Editing an antibody against a GST N-terminal domain-containing protein

How do you grip a surface that sets a run of aspartates beside an arginine and exposed aromatic rings? Charged groups give up water reluctantly unless they find a partner, while rings offer faces for other side chains to lie against. That is the problem an antibody Fv meets on our target, a GST N-terminal domain-containing protein.

Here is the target: MGRSTEMVLYQAEWCSYCARVRKKMTDLLLDYKTVNVPYSHAERHEVKAASGQTSIPVLVDGDVVLDDDDDIIPYLERKYGAGAQAAS

And here is the starting antibody: VH: EVQLVESGGGLVQPGRSLRLSCTASGFFFSYAQMSWVRQAPGKGLEWVAEIRSKEYNYHTEYAESVKGRFTISRDDSKSIVYLQMNSLRTEDTALYYCTRTRKISDPDHNIDIFYLVVWGKGTTVTVSS VL: DIQMTQSPSSVSASVGDRVTITCRASQSIINVLNWYQQKPGKAPKLLIYAADILYSGVPSRFSGSGSGTDFTLTISSLQPEDFASYFCQQSYSHPWTFGGGTKVEME

Predicted structure:
């Protein structure tokens, strides 16, 4: 049972850092929509519109837009992980 | 807003030690790869050292000019990266920048491409008699 | 170690000029070449990574090209804020190394 969200992940299956994010989302049982992007950065119009830049992965979670797997993964863990209930 | 603030620079005599600190904010520091880059007066840029995140077992790399004398380390609980500089030489005189490294994947060549995305304002180290 | 040779060491130019800076690696670095801008008294800023990808917020007048050993940074129409020093940097192999820099000055 995945958690119900309207998250969007801009990604490609060949992208190893996208795979790292997909694994985190799987481990947290998160539902998300994927938007697959072309190899060429010049053709990544949707990524640019969403994030202001062309690298992937890009996560959109409501008002939050993150464009670095090293920011996305801790964000997901903080918001949706077991520690999210700890009220730190 | 992402910020890197270096401190600990100063004037020291050759052979002495100094420890630089870089305090990070605005990002998840414990997941970040960090580097030190220096710039001697009137000269270009020289990469000094890097330290990877816990996921990569805090792996470090050093420029040959500083191996055995400098040690990069980090304290993830305080969001600080350090540069311990021992046996300082006049050639170590420089403005020392703390940087955050980012990466992308290039599947055509099966490589990762690293680049220095965030730079602090630097802290000055002067090694002089 | 991979040596990065930048040329010219300086260039005098006027607003509106096309400026070209070159960088040569002592061995192939594929496309693992980044460009940085440094204004006087300021820290460097990333302009281009992976030889030809503009970093976020960088104006489109900046472009990069090249692969292997020879790389070029081009400013298509120089603006007043572009007078600065420019550095190439390889991250293909440790130690990461920078070019010697190119100072772009007002003529």
């Amino acid at each position: 049972m995945g958690r119900s969200t309207e998250m969007v992940l801009y990604q490609a299956e060949w992208c190893s850092y996208c795979a790292r994010v997909r694994k985190k989302m799987t481990d947290l049982l998160l539902d998300y929509k994927t938007v697959n992007v072309p190899y060429s950065h010049a053709e990544r119009h949707e990524v640019k519109a969403a994030s202001g830049q062309t690298s992937i992965p890009v996560l959109v979670d409501g008002d939050v837009v993150l464009d670095d797997d090293d920011d996305i993964i801790p964000y997901l863990e903080r918001k949706y992980g077991a520690g999210a209930q700890a009220a730190s | 807003e992402v910020q890197l603030v270096e401190s600990g620079g100063g004037l020291v005599q050759p052979g002495r030690s100094l420890r630089l600190s870089c305090t990070a904010s605005g990002f998840f520091f414990s997941y970040a790869q960090m580097s030190w880059v220096r710039q001697a007066p009137g000269k270009g840029l020289e990469w000094v050292a890097e330290i990877r995140s816990k996921e990569y077992n805090y792996h470090t790399e050093y420029a040959e000019s500083v191996k055995g004398r400098f040690t990069i380390s980090r304290d993830d609980s305080k969001s600080i990266v350090y540069l311990q500089m021992n046996s300082l030489r006049t050639e170590d005189t420089a403005l020392y920048y703390c940087t955050r490294t980012r990466k992308i994947s290039d599947p055509d060549h099966n490589i990762d491409i690293f680049y220095l995305v965030v730079w602090g304002k630097g802290t000055t180290v002067t090694v002089s008699s | 170690d991979i040596q990065m040779t930048q040329s010219p060491s300086s260039v005098s130019a006027s607003v509106g000029d096309r400026v070209t800076i070159t960088c040569r690696a002592s061995q192939s670095i594929i496309n693992v070449l980044n460009w940085y801008q440094q204004k006087p008294g300021k820290a460097p800023k990333l302009l281009i990574y992976a030889a030809d990808i503009l970093y976020s917020g960088v104006p489109s007048r900046f472009s990069g090209s090249g692969s292997g050993t020879d790389f070029t940074l081009t400013i298509s129409s120089l603006q007043p804020e572009d007078f600065a020093s420019y550095f190439c940097q390889q991250s293909y192999s440790h130690p990461w190394t920078f070019g010697g820099g190119t100072k772009v000055e007002m003529e």

Numbering runs sequentially along each chain, rather than by an antibody scheme. Antibody residues are marked VH or VL, and the others belong to the target. Every structure and every effect on binding is a model's computed judgment, with nothing measured.

We begin with VH phenylalanine 28 to glutamine and VH arginine 102 to threonine. The phenylalanine rests on Pro74, Tyr75 and Arg78, and the arginine forms salt bridges with Asp67 and Asp68. Predicted binding is far worse than that of the start, which remains our working design. The model cannot place this variant reliably, and we cannot divide the blame between the edits.

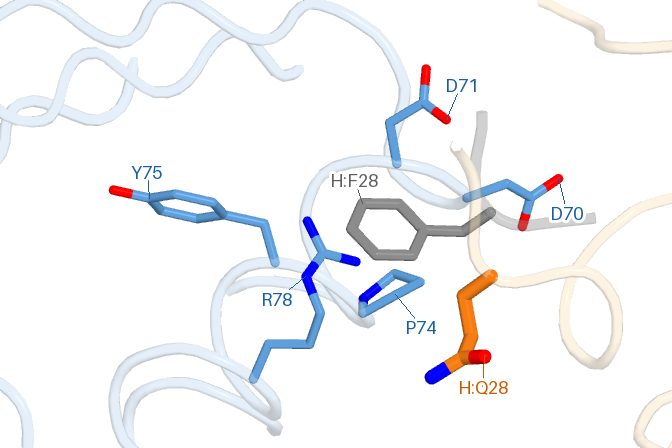
VH phenylalanine 28 to glutamine near Pro74, Tyr75 and Arg78, with the old side chain gray, the new one orange and target residues blue. Each close-up shows one of several predicted models, with close polar atoms joined by dashes; the text goes by what most predictions agree on, which may be fewer bonds.

Next comes VH proline 107 to tyrosine, in CDR-H3, where the proline lies against Trp14 and Tyr39. The modelled complex seems about as tightly bound, and the proline stays. Tyrosine meets the same rings, so its extra bulk apparently adds little.

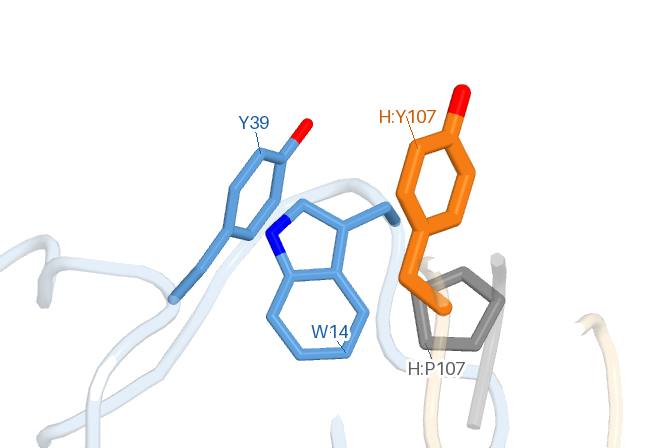
VH proline 107 to tyrosine, with Trp14 and Tyr39.

Now take VH arginine 100 to tyrosine. This CDR-H3 arginine pairs with Asp68 and Asp71. The computed verdict is a severely impaired binder, and we keep arginine. There is no trustworthy structure to inspect, but a neutral ring presumably leaves those carboxylates without their countercharge.

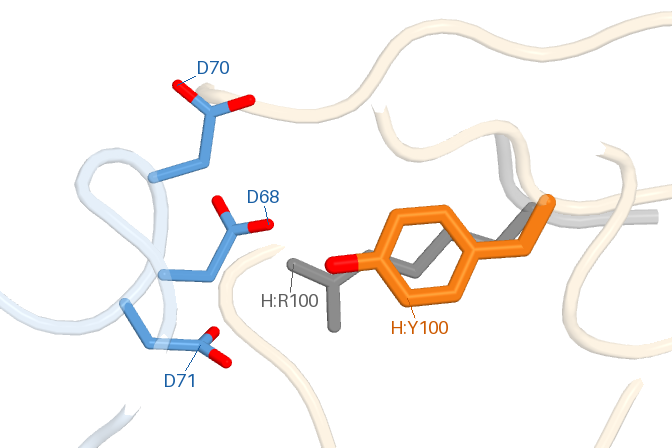
VH arginine 100 to tyrosine, with Asp68, Asp70 and Asp71.

The next step combines VH arginine 102 to serine with VH isoleucine 104 to asparagine. Besides its salt bridges, the arginine hydrogen-bonds to the backbone of Asp67, while the isoleucine only grazes Tyr17 and Ser55. Binding rises, according to the model, and both edits enter the working design. The serine hydrogen-bonds to Asp68, the asparagine settles against Ser55, and VH Lys103 gains a salt bridge to Asp68. Meanwhile VH Ser105 slips off Tyr17, and VL Tyr49 loses its hydrogen bond to Ser55. The loop may sit better against the aspartates, though neither edit can claim the credit alone.

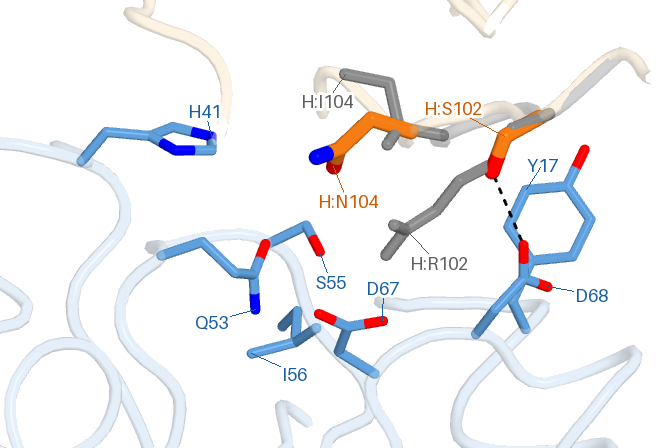
VH arginine 102 to serine and VH isoleucine 104 to asparagine, with Tyr17, Ser55, Asp67 and Asp68.

Further along the loop is VH aspartate 108 to isoleucine. The aspartate hydrogen-bonds to Tyr39 in the starting design but by now only brushes it. This variant is predicted to be a stronger binder, and we carry it forward. Isoleucine lies against Tyr39, which may suit the ring better than a short, charged neighbour does.

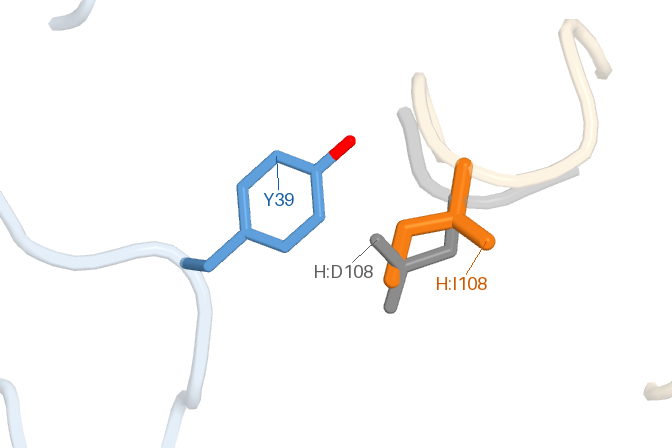
VH aspartate 108 to isoleucine, with Tyr39.

We cross chains for VL tyrosine 49 to leucine, at a framework position that skims His41, Gln53, Thr54 and Ser55. Carrying leucine, the antibody forms a predicted interaction that roughly matches the working design's, and tyrosine stays. Leucine finds no lasting contact, but VH Asn104 gains a hydrogen bond to Ser55 and VH Ser105 meets Cys15. The tyrosine's glancing contacts seem dispensable.

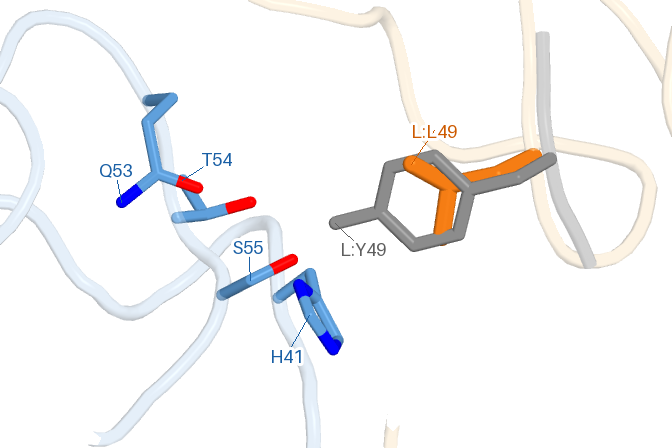
VL tyrosine 49 to leucine, with His41, Gln53, Thr54 and Ser55.

In CDR-H2, consider VH glutamate 55 to threonine. The glutamate forms a salt bridge with Arg20. Computed binding is worse than the working design's, so the edit is dropped. Threonine hardly reaches the arginine, and the missing charge pair is the likely cost.

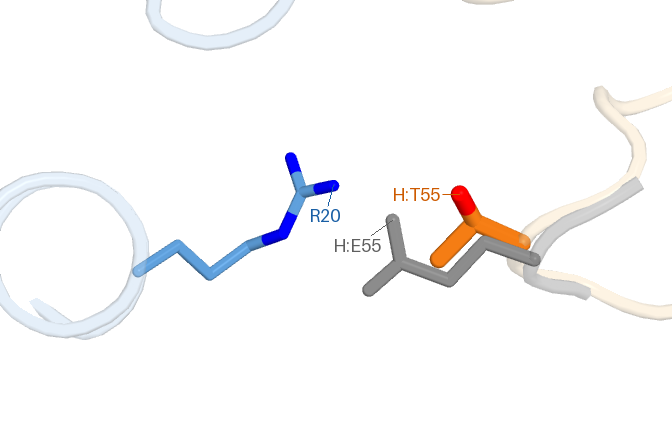
VH glutamate 55 to threonine, with Arg20.

In CDR-H1 we have VH phenylalanine 29 to leucine, where the ring makes no steady contact with the target. The modelled complex seems more tightly bound, and leucine joins the working design. It makes no steady contact either, and neighbouring VH Phe28 loses touch with Tyr75. The contacts do not explain this gain.

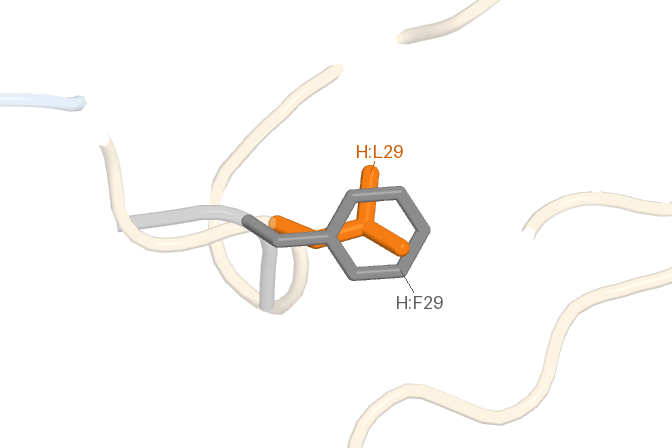
VH phenylalanine 29 to leucine, with no target residue near enough to draw.

Back in CDR-H3, the edit is VH aspartate 106 to isoleucine. The aspartate lies against Tyr39 and hydrogen-bonds to it. The prediction is an impaired binder, and aspartate stays. Isoleucine has no stable hold on the target, and VH Ser105, which is back against Tyr17 in the working design, loses that contact. This position probably needs to accept a hydrogen bond from the tyrosine hydroxyl, which a hydrocarbon side chain cannot do.

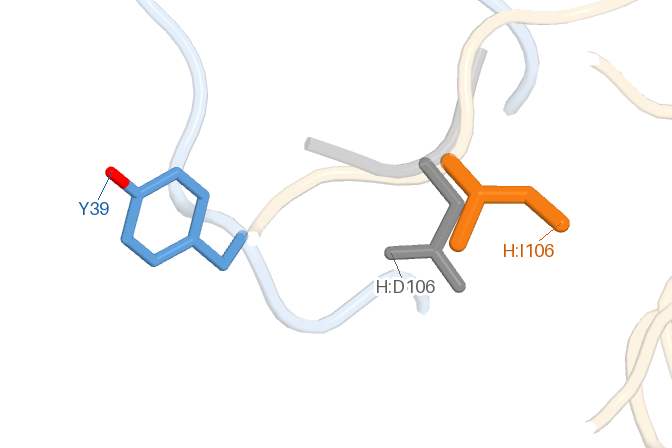
VH aspartate 106 to isoleucine, with Tyr39.

Now VH tyrosine 31 to tryptophan arrives with VH glutamate 55 to tyrosine. The original tyrosine covers Asp70, Ile73 and Pro74 on a target helix, and the glutamate pairs with Arg20. Binding drops in the model, and neither edit is kept. Tryptophan covers the same patch, the new tyrosine leans on Arg20 without a salt bridge, and VH Asn104 gains a hydrogen bond to His41. Losing the charge pair would fit the threonine result, although the tryptophan may also contribute.

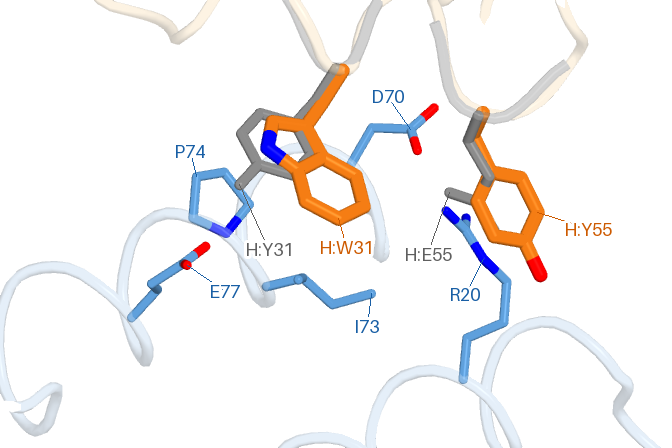
VH tyrosine 31 to tryptophan and VH glutamate 55 to tyrosine, with Arg20, Asp70, Ile73 and Pro74.

What about VH serine 102 to methionine? The serine hydrogen-bonds to Asp68. This variant is expected to be a weaker binder, so serine remains. Methionine makes only faint contact with Asp68, suggesting that a small hydrogen-bond donor suits this acidic spot better than a long nonpolar chain.

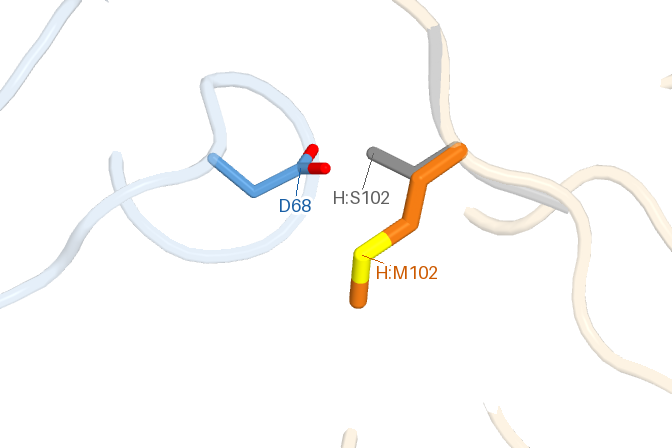
VH serine 102 to methionine, with Asp68.

Another step pairs VH asparagine 57 to glycine, in CDR-H2, with VL histidine 94 to tyrosine, in CDR-L3. Neither original residue consistently touches the target. With both edits, the computed interaction is about as strong as before, and the working design is unchanged. The replacements also stay clear of the target, which is probably why little happens.

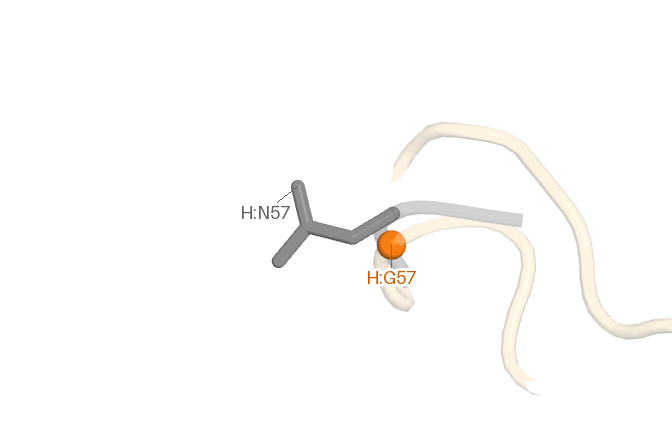
VH asparagine 57 to glycine, with no target residue close enough to show.

We return to the partner of Asp68 and Asp71 with VH arginine 100 to lysine. Predicted binding is worse than the working design's, and arginine stays. Lysine keeps the salt bridge to Asp71 but loses Asp68. Charge alone seems insufficient here, where arginine's broad guanidinium group can span both carboxylates.

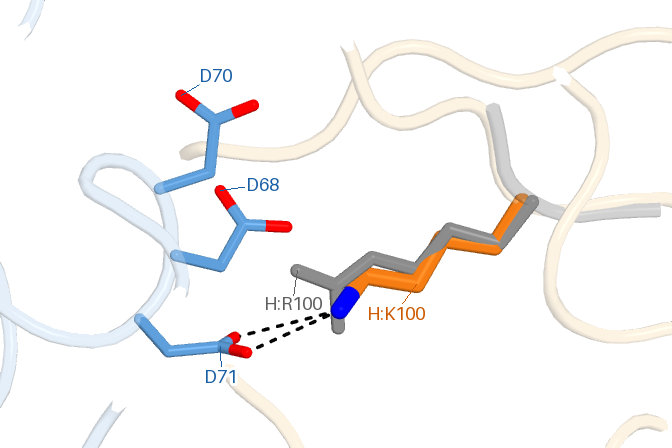
VH arginine 100 to lysine, with Asp68, Asp70 and Asp71.

Nearby is VH lysine 103 to isoleucine. The lysine lies along Tyr17 and pairs with Asp68, Asp69 and Asp70, though it also sits near the positive charge of Arg20. The modelled complex seems far more loosely bound, and we keep lysine. Isoleucine still touches Tyr17, and VH Asn104 gains a hydrogen bond to His41, but the salt bridges are gone. They appear to far outweigh any repulsion from Arg20.

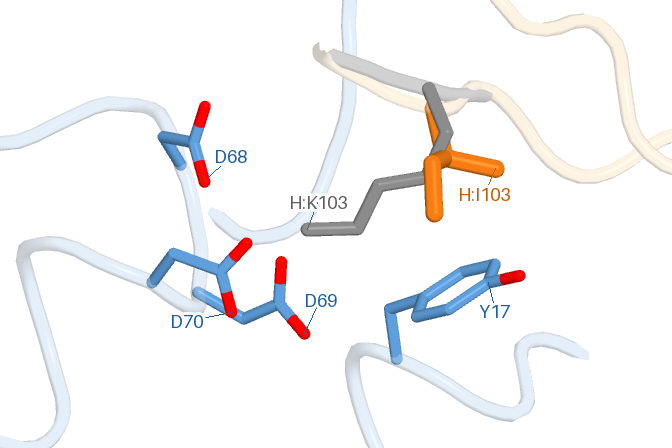
VH lysine 103 to isoleucine, with Tyr17, Asp68, Asp69 and Asp70.

Then comes VH isoleucine 108 to glutamate, replacing a side chain that rests on Tyr39. The computed verdict is an equivalent binder, and isoleucine stays. Glutamate makes no lasting contact, which should make us cautious: neither touching Tyr39 nor shedding a negative charge fully explains isoleucine's advantage over aspartate.

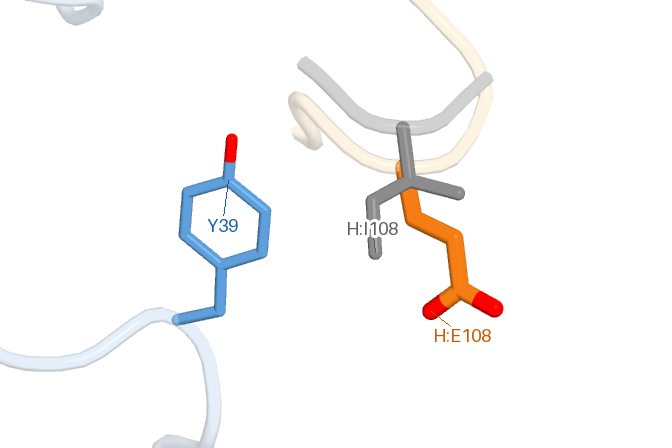
VH isoleucine 108 to glutamate, with Tyr39.

Next, VH serine 105 to glycine accompanies VH aspartate 106 to tyrosine. The serine sits against Tyr17, and the aspartate hydrogen-bonds to Tyr39. Binding falls, by the model's account, and both edits are set aside. Glycine scarcely meets Tyr17, while the new tyrosine touches Tyr39 without the hydrogen bond. That loss echoes isoleucine at the same position, but glycine may also loosen the loop.

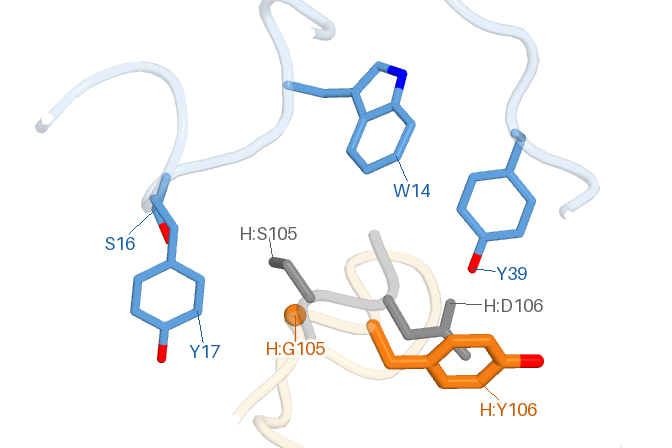
VH serine 105 to glycine and VH aspartate 106 to tyrosine, with Trp14, Ser16, Tyr17 and Tyr39.

VH tyrosine 31 to phenylalanine removes the hydroxyl from the ring covering Asp70, Ile73 and Pro74. The variant is predicted to bind about equally well, and tyrosine is retained. Phenylalanine covers the same residues, so the hydroxyl seems to matter little.

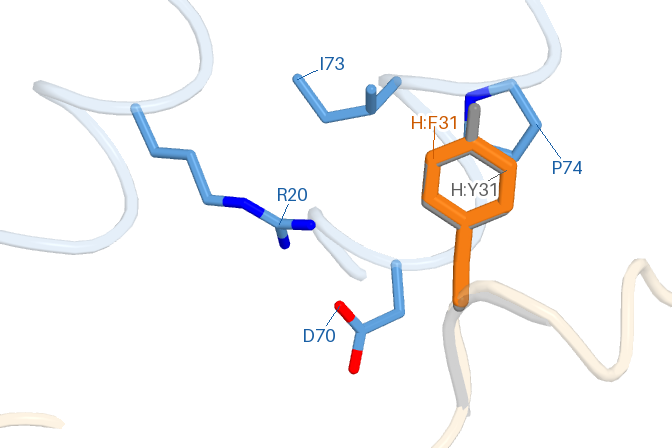
VH tyrosine 31 to phenylalanine, with Asp70, Ile73 and Pro74.

VH serine 105 to alanine takes the hydroxyl from a residue resting on Tyr17. With alanine, the modelled interaction roughly matches the working design's, and serine stays. Alanine preserves the contact, suggesting that a small side chain is enough.

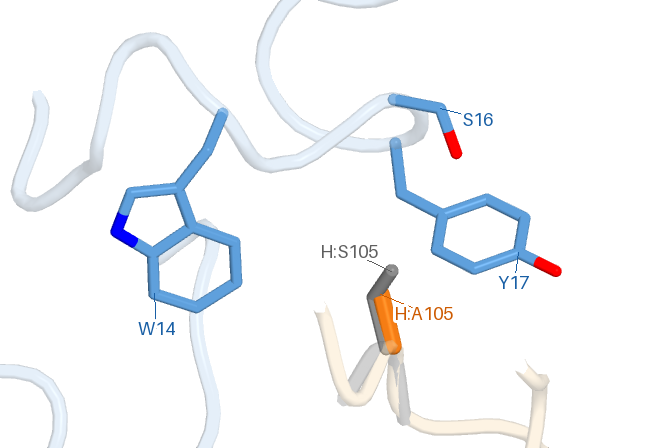
VH serine 105 to alanine, with Trp14, Ser16 and Tyr17.

The best design of the series therefore carries phenylalanine 29 to leucine, arginine 102 to serine, isoleucine 104 to asparagine and aspartate 108 to isoleucine, all in VH. Its interface is modelled with confidence, and its predicted binding is far better than the start's.

Here is its sequence: VH: EVQLVESGGGLVQPGRSLRLSCTASGFFLSYAQMSWVRQAPGKGLEWVAEIRSKEYNYHTEYAESVKGRFTISRDDSKSIVYLQMNSLRTEDTALYYCTRTSKNSDPIHNIDIFYLVVWGKGTTVTVSS VL: DIQMTQSPSSVSASVGDRVTITCRASQSIINVLNWYQQKPGKAPKLLIYAADILYSGVPSRFSGSGSGTDFTLTISSLQPEDFASYFCQQSYSHPWTFGGGTKVEME

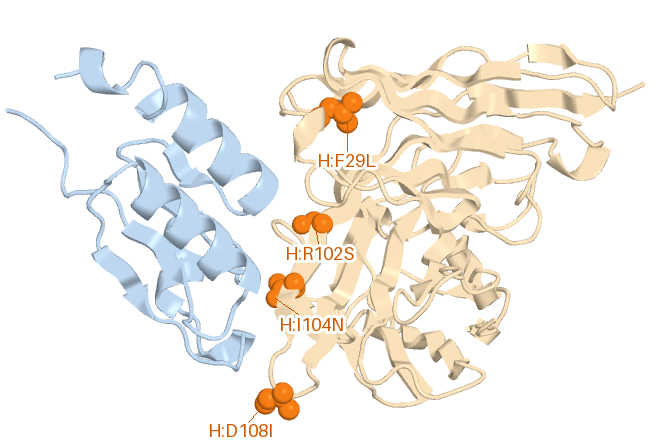
The whole final complex, with the target pale blue, the antibody pale orange and side chains that differ from the start as orange spheres.

So what does this target want? Above all, the predictions favor well-placed positive charge against Asp68 through Asp71, from arginine at VH 100 and lysine at VH 103. Around that core they favor glutamate at VH 55 for Arg20, aspartate at VH 106 to hydrogen-bond with Tyr39, and a small polar serine at VH 102, here alongside asparagine at VH 104.

The packing positions look more forgiving: tyrosine or phenylalanine at VH 31, serine or alanine at VH 105, and proline or tyrosine at VH 107. Leucine is favored at VH 29, and isoleucine or glutamate serves at VH 108, for reasons the contacts leave open. What the predictions tell us to avoid is trading the charged partners at VH 55, 100, 103 and 106 for neutral side chains, even ones that still touch the target, or assuming that lysine can stand in for arginine.